User: What chemical problem does this site on a bacterial HTH arsR-type domain-containing protein pose for an 83-residue minibinder?

Target: MENYLSARFNALGDATRLAVVERLSGGSQTVSDLAKAHPMVLSAFTKHLGILERAGLITTEKVGRVRICHLNHAAMADLEGWLTDRQALWNRRLHRLERLIQSEKDDLP

Starting binder: SMPTFDEAIEMIKEAKTAQEAFKAVQMAARALKHLMKNDPNLTEQEVTEKLAQIFGGLAKEADLEMKEKAEAEATGGGPEEEQ

Predicted structure:
């Protein structure tokens, strides 16, 4: 359990892989379409996808002749939960620090 | 005091405990938030690169936490398990 956290954060510790995850948060995409957004040869790009998949942050499936990438939303939620729990353990007065990820504002009325 | 983003990243690299890494990651995140609000020349590529460095810091924090839990179990309990 604990070792997958480091591997997942390491997988996100690269600008290309982080951009892929962010793009997939808007919906699943083909490997082809993802690769077009990144200025690198396809073999280098697919190595990045392999790192993400081994860390459990994405899954891929073959549909016909096309390979589709899906974000593992449960894995992302696990990382978010760990960050929230760490903040609570350190200092409950730092509630604002829970919102340091402003791109993930989830206001539930 | 408020370290710069690069200073906070160096603090992460030098951290010896999960607590030190956590504090340095928080400082890096705060510095990035400040840059995003106040630096009109900061590009999206630069934001992505800095955020990736913060994720590298979180990886180090997770590694240190794992190491500290293992050491605490070997000596009769960790900070959280002793309570």
């Amino acid at each position: 359990m604990e070792n997958y956290l480091s591997a997942r954060f390491n997988a996100l510790g690269d600008a290309t892989r982080l951009a892929v995850v962010e793009r997939l948060s808007g919906g699943s995409q083909t490997v082809s379409d993802l690769a077009k957004a990144h200025p690198m040869v396809l073999s280098a790009f697919t190595k990045h996808l392999g790192i993400l998949e081994r860390a459990g942050l994405i899954t891929t499936e073959k549909v016909g002749r096309v390979r589709i990438c899906h974000l593992n939303h449960a894995a992302m939620a696990d990382l978010e939960g760990w960050l929230t729990d760490r903040q609570a353990l350190w200092n409950r007065r730092l509630h604002r620090l829970e919102r340091l990820i402003q791109s993930e504002k989830d206001d539930l009325p | 005091s408020m370290p710069t983003f690069d200073e906070a990243i160096e603090m992460i690299k030098e951290a010896k405990t999960a607590q030190e890494a956590f504090k340095a990651v928080q400082m890096a995140a705060r510095a990035l938030k400040h840059l995003m609000k106040n630096d009109p020349n900061l590009t999206e590529q630069e934001v992505t690169e800095k955020l990736a460095q913060i994720f590298g810091g979180l990886a180090k924090e997770a590694d240190l936490e794992m190491k500290e839990k293992a050491e605490a179990e070997a000596t009769g309990g960790g900070p959280e398990e002793e309570q």

Advisor: The mostly helical site mixes aromatic rings and leucines with charged groups, so a binder must cover greasy surface while accommodating both acids and bases. All structures and binding outcomes here are computed, and none has been measured. Each variant mutates the baseline, meaning the best binder so far.

User: Would E65W be a gain or a loss for binding?

Advisor: E65W is predicted to be neither, so the baseline stays. On binder helix 3, E65 hydrogen-bonds to target W82 and forms a salt bridge with target R86. Tryptophan packs against both in a shifted pose, perhaps offsetting the lost polar bonds.

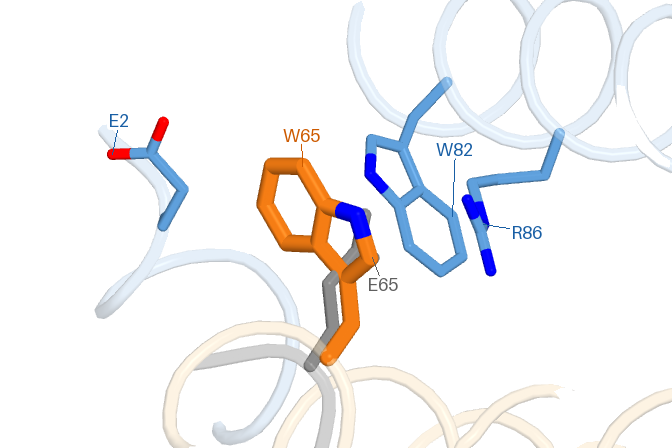
E65W, with the old side chain gray, the new one orange, and target E2, W82 and R86 blue. These views use one predicted model apiece and draw its polar contacts as dashes; some don't hold up in repeat predictions, and the text doesn't count them.

User: Describe how Q19F+F55I binds compared with the baseline.

Advisor: It is predicted to bind far more weakly, with no reliable placement. Binder Q19, on helix 2, has no steady contact, whereas F55, on helix 3, sits against target F9, L12 and L18. Isoleucine may fit that hydrophobic patch poorly, but either mutation could be responsible.

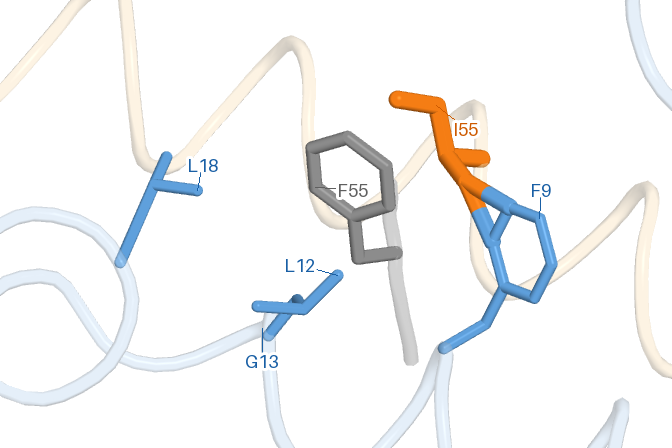
F55I with target F9, L12, G13 and L18.

User: Does A62Y weaken binding?

Advisor: Yes, the predicted loss is large. Binder A62, on helix 3, lies against target S6 and W82. The variant has no convincing pose, suggesting too little room for a ring.

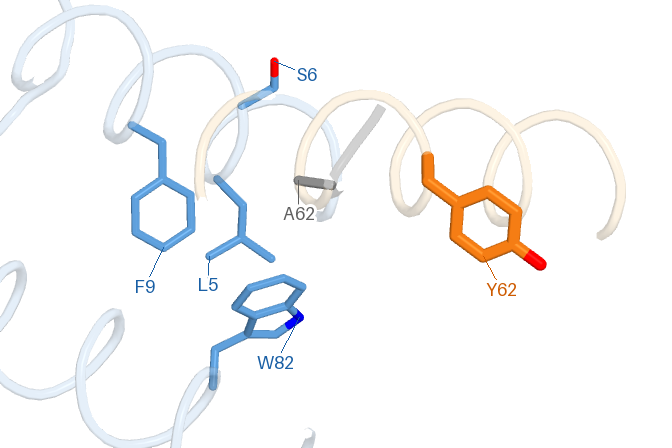
A62Y overlaid on the baseline pose, with target L5, S6, F9 and W82.

User: In your view, is Q19W+E80Y a gain or a loss?

Advisor: Seemingly a loss, as modelled, and its placement is uncertain. Neither Q19 nor the binder's loop residue E80 touches the target steadily beforehand, so the contacts do not explain this.

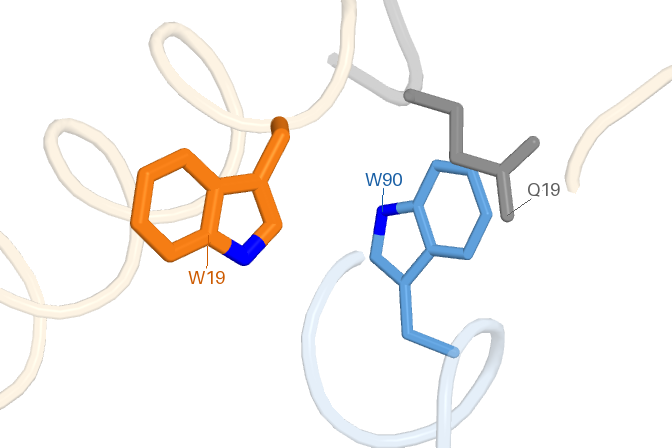
Q19W overlaid on the baseline pose, with target W90.

User: Would L51K be a gain or a loss?

Advisor: L51K is a large predicted gain and becomes the baseline. The helix 3 leucine packs against target L18. Lysine keeps that contact and adds a salt bridge to target E22, probably benefiting from a hydrocarbon stem tipped with positive charge. The pose shifts, bringing binder T48 against target L18 and taking binder M66 off target E2.

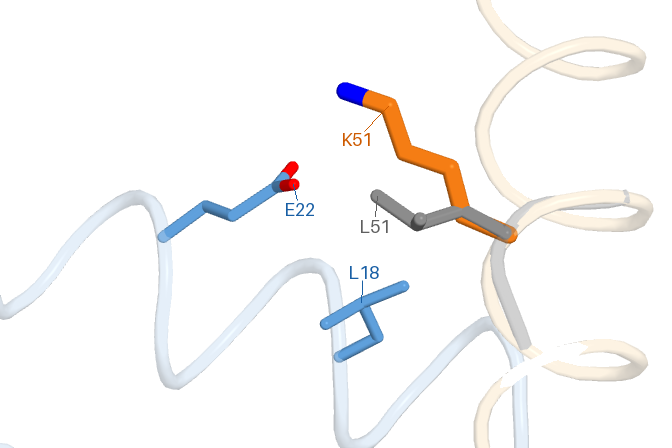
L51K with target L18 and E22.

User: How does T17D+A62K bind compared with the baseline?

Advisor: Far more weakly, by prediction, and without a dependable pose. Binder T17 is a loop residue with no steady contact, while A62 now rests against target L5 and S6. Crowding by lysine would agree with A62Y, though T17D may contribute.

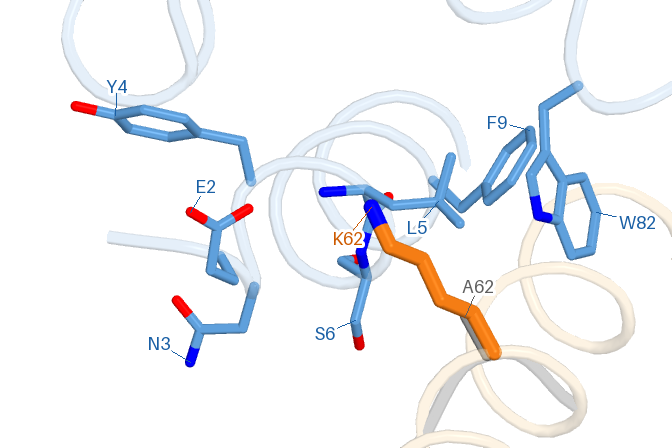
A62K overlaid on the baseline pose, with target residues including L5, S6, F9 and W82.

User: Does F22Y+L58I weaken binding?

Advisor: No, it strengthens predicted binding, and both mutations are carried forward. On binder helix 2, tyrosine keeps phenylalanine's contact with target W90 and adds R86. On helix 3, isoleucine keeps leucine's contacts with target F9 and L83 and adds W82. Binder E49 also meets target A15, while binder K51 leaves target L18 and binder E65 loses its salt bridge. Broader packing may explain the gain, but neither mutation can be credited alone.

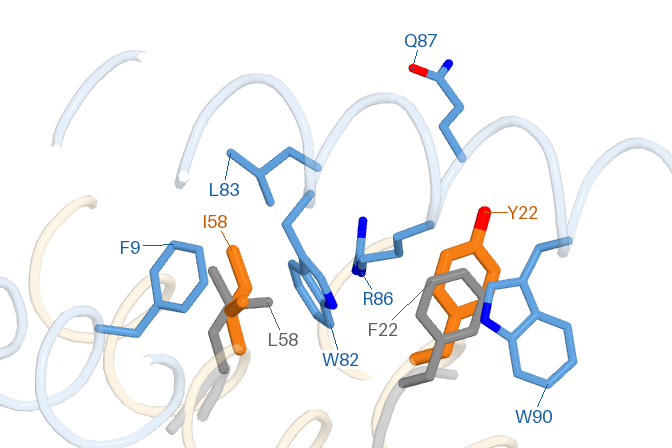
F22Y+L58I with target F9, W82, L83, R86, Q87 and W90.

User: Do you read Y22E+E61K as a gain or a loss?

Advisor: Seemingly a large loss in computed binding. Glutamate at 22 gives up the ring's packing on target W90 and only grazes R86. On binder helix 3, lysine replaces E61's salt bridge to that arginine with a nearby like charge, and the pose shifts. Lost packing and repulsion could both matter.

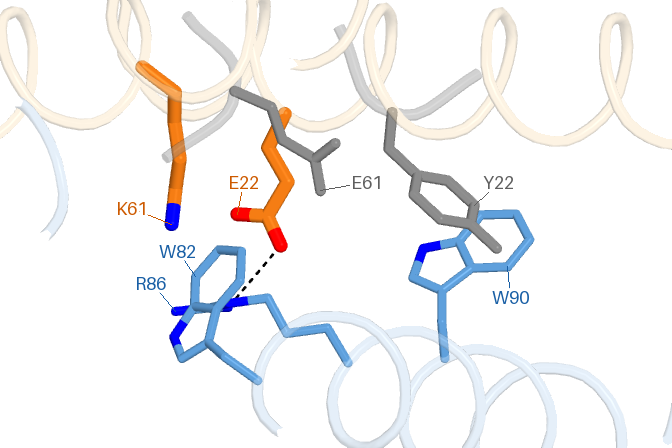
Y22E+E61K with target W82, R86 and W90.

User: Would A59F be a gain or a loss?

Advisor: A large predicted loss. Binder A59, on helix 3, nestles against target S6, F9 and N10, with a backbone hydrogen bond to S6. Phenylalanine yields no credible pose, probably because it obstructs this close approach.

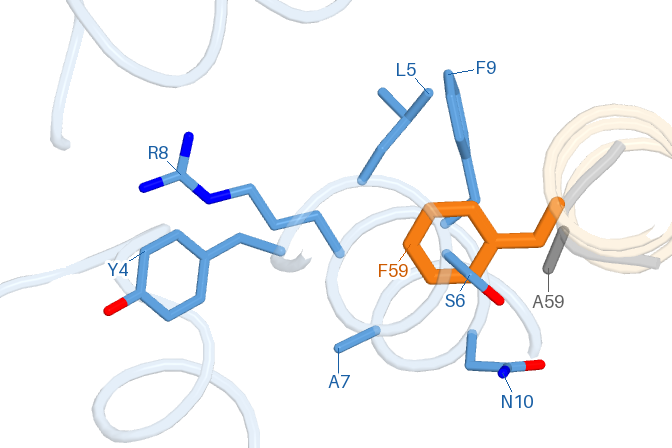
A59F overlaid on the baseline pose, with target residues including S6, F9 and N10.

User: Describe how A52H binds relative to the baseline.

Advisor: It is expected to bind far more weakly and cannot be placed reliably. Binder A52, on helix 3, meets target G13 and D14. Glycine lets a neighbouring helix come very close, which likely suits a methyl group better than histidine's ring.

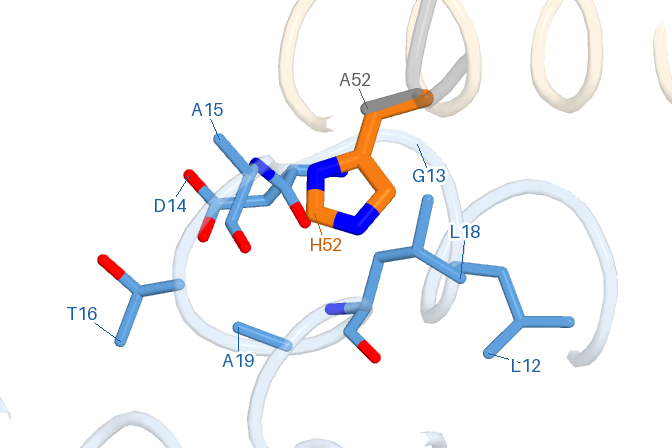
A52H overlaid on the baseline pose, with target residues including G13, D14 and A15.

User: Does T48I weaken binding?

Advisor: No, predicted binding looks about the same, and threonine stays. On binder helix 3, T48 touches target A15 and L18, while isoleucine touches A15 and A19. Binder E65 regains its salt bridge and binder M66 leaves target M1, so the exchanges may balance.

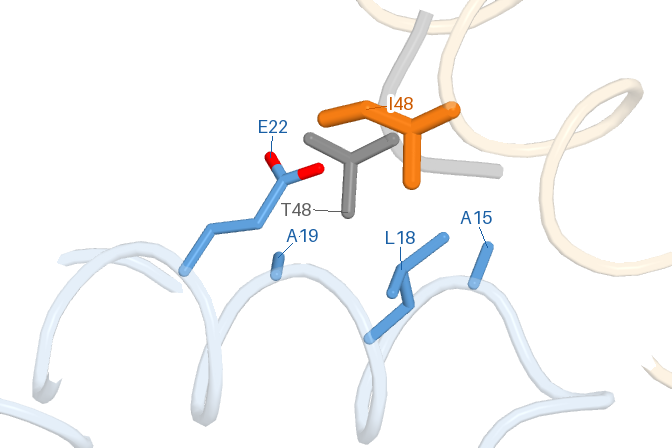
T48I with target A15, L18, A19 and E22.

User: Is A59Y a gain or a loss, in your view?

Advisor: Seemingly a large loss, according to the predictions. Alanine's snug fit against target S6, F9 and N10 gives way to an uncertain pose. As with phenylalanine, bulk is the likely problem.

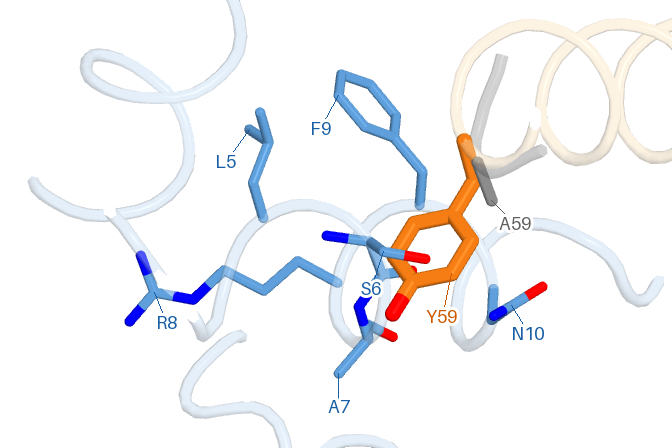
A59Y overlaid on the baseline pose, with target residues including S6, F9 and N10.

User: Would M66N be a gain or a loss?

Advisor: A large computed loss, with no trustworthy pose. Binder M66, on helix 3, touches target M1 in this baseline. Shorter, polar asparagine may cover that surface poorly or favor the helix less, though this contact hardly explains so large an effect.

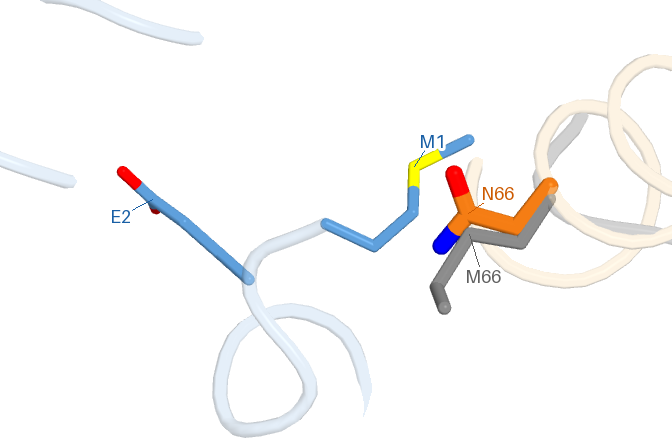
M66N overlaid on the baseline pose, with target M1 and E2.

User: How does E61F bind compared with the baseline?

Advisor: It is predicted to bind more tightly and becomes the baseline. Glutamate packs and pairs with target R86, whereas phenylalanine lies against target W82, R86 and W90. Packing on the tryptophans apparently outweighs the lost salt bridge. Binder Y22 also trades target R86 for L94 and a hydrogen bond to N91, while binder E49 and I58 lose target A15 and W82, respectively.

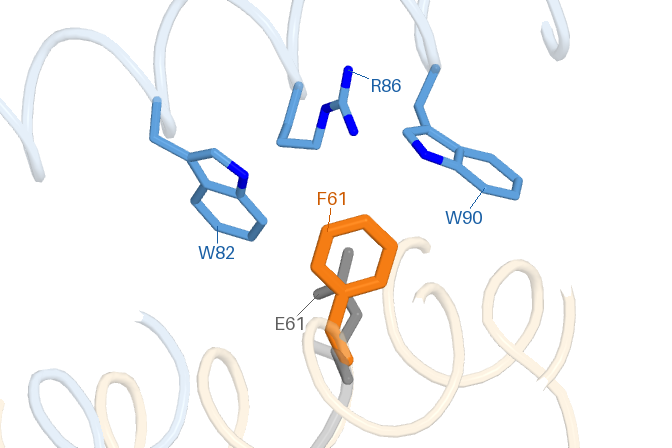
E61F with target W82, R86 and W90.

User: Does F55S+D63A weaken binding?

Advisor: Yes, severely in the predictions, leaving no reliable pose. Serine removes the ring covering target F9, L12 and L18, and alanine removes the helix 3 carboxylate that hydrogen-bonds to target S6. Their effects cannot be separated here.

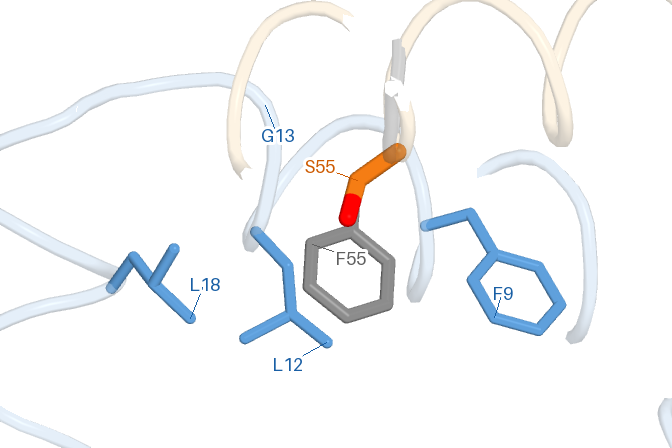
F55S overlaid on the baseline pose, with target F9, L12, G13 and L18.

User: Would you judge F55L a gain or a loss?

Advisor: Seemingly neither: it is a predicted wash, so F55 stays. Leucine reaches the same target residues, F9, L12 and L18, suggesting that this patch does not require an aromatic partner. Binder K51 loses its salt bridge without evident cost, so that bridge may be only part of lysine's benefit.

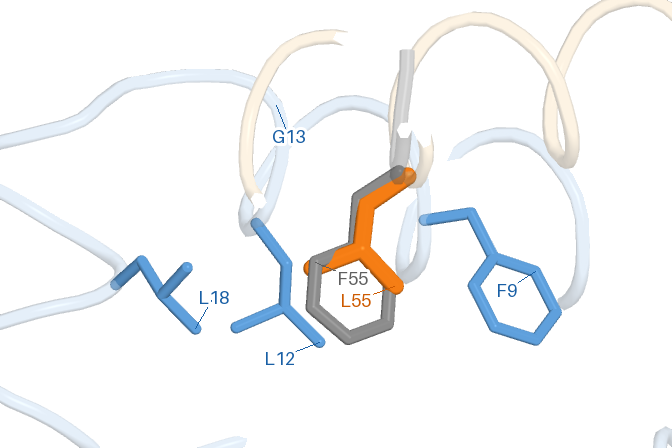
F55L with target F9, L12, G13 and L18.

User: Would F61G be a gain or a loss?

Advisor: A predicted loss. Glycine keeps none of the ring's contacts with target W82, R86 and W90, and may also loosen the helix. Binder Y22 and I58 pick up target W82, but Y22 loses target N91 and L94. This supports a packing role for phenylalanine.

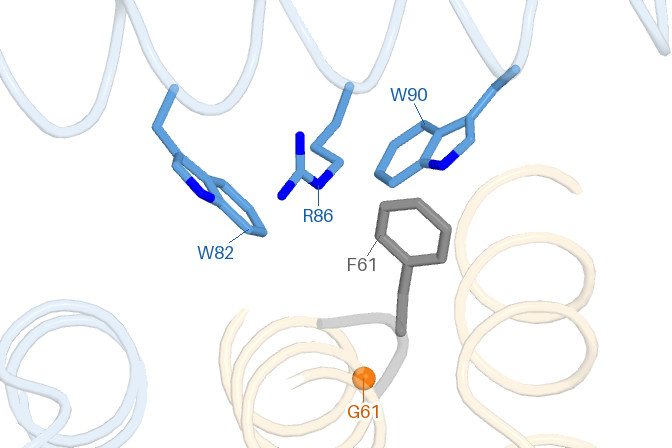
F61G with target W82, R86 and W90.

User: Describe how E65K binds compared with the baseline.

Advisor: It binds far more weakly, as modelled. Binder E65 now packs against target R86 and W90, with a salt bridge to the first and a hydrogen bond to the second. Lysine merely brushes R86, and in the shifted pose binder A18 and Q19 leave target W90. Since tryptophan is tolerated here in the starting binder, positive charge or lost packing is a likelier cause than the missing salt bridge alone.

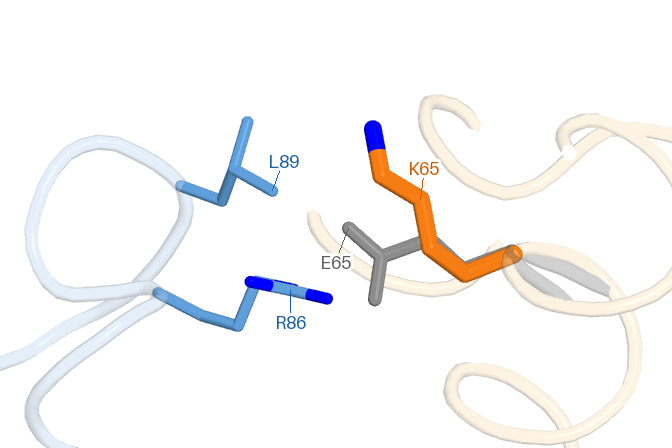
E65K with target R86 and L89, the baseline binder overlaid on the variant's pose.

User: Which design comes out best, and what does this target want?

Advisor: The best is F22Y+L51K+L58I+E61F, which has a confidently modelled interface and is predicted to bind far better than the start.

Final binder: SMPTFDEAIEMIKEAKTAQEAYKAVQMAARALKHLMKNDPNLTEQEVTEKKAQIFGGIAKFADLEMKEKAEAEATGGGPEEEQ

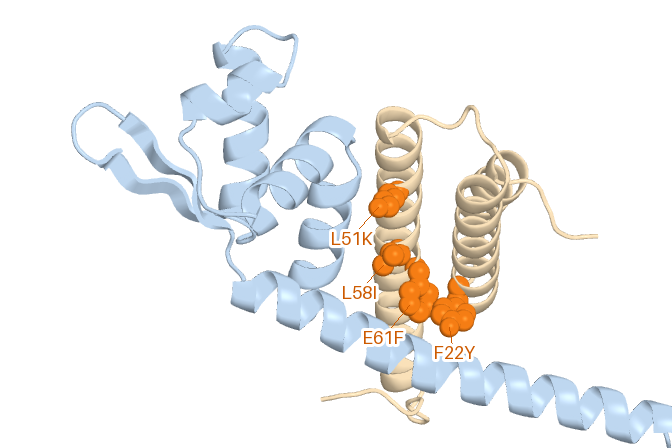
The whole final complex, with the target pale blue, the binder pale orange and side chains that differ from the start as orange spheres.

The predictions favor a binder whose helix 3 combines close approach with hydrophobic coverage. That means alanine at 52, 59 and 62, phenylalanine or leucine at 55 against target F9, L12 and L18, an aliphatic side chain at 58, and phenylalanine at 61 against target W82, R86 and W90. On helix 2, they favor a ring at 22 against target W90, though tyrosine's advantage is seen only together with I58.

Around that core, they favor lysine at binder position 51 near target E22, along with keeping binder E65 near target R86 and binder M66 near the target's N-terminus. Binder D63 hydrogen-bonds to target S6, but its separate value is untested, and position 48 accepts threonine or isoleucine. They argue against bulk at the three alanines, stripping away the hydrophobic side chains, and placing positive charge beside target R86.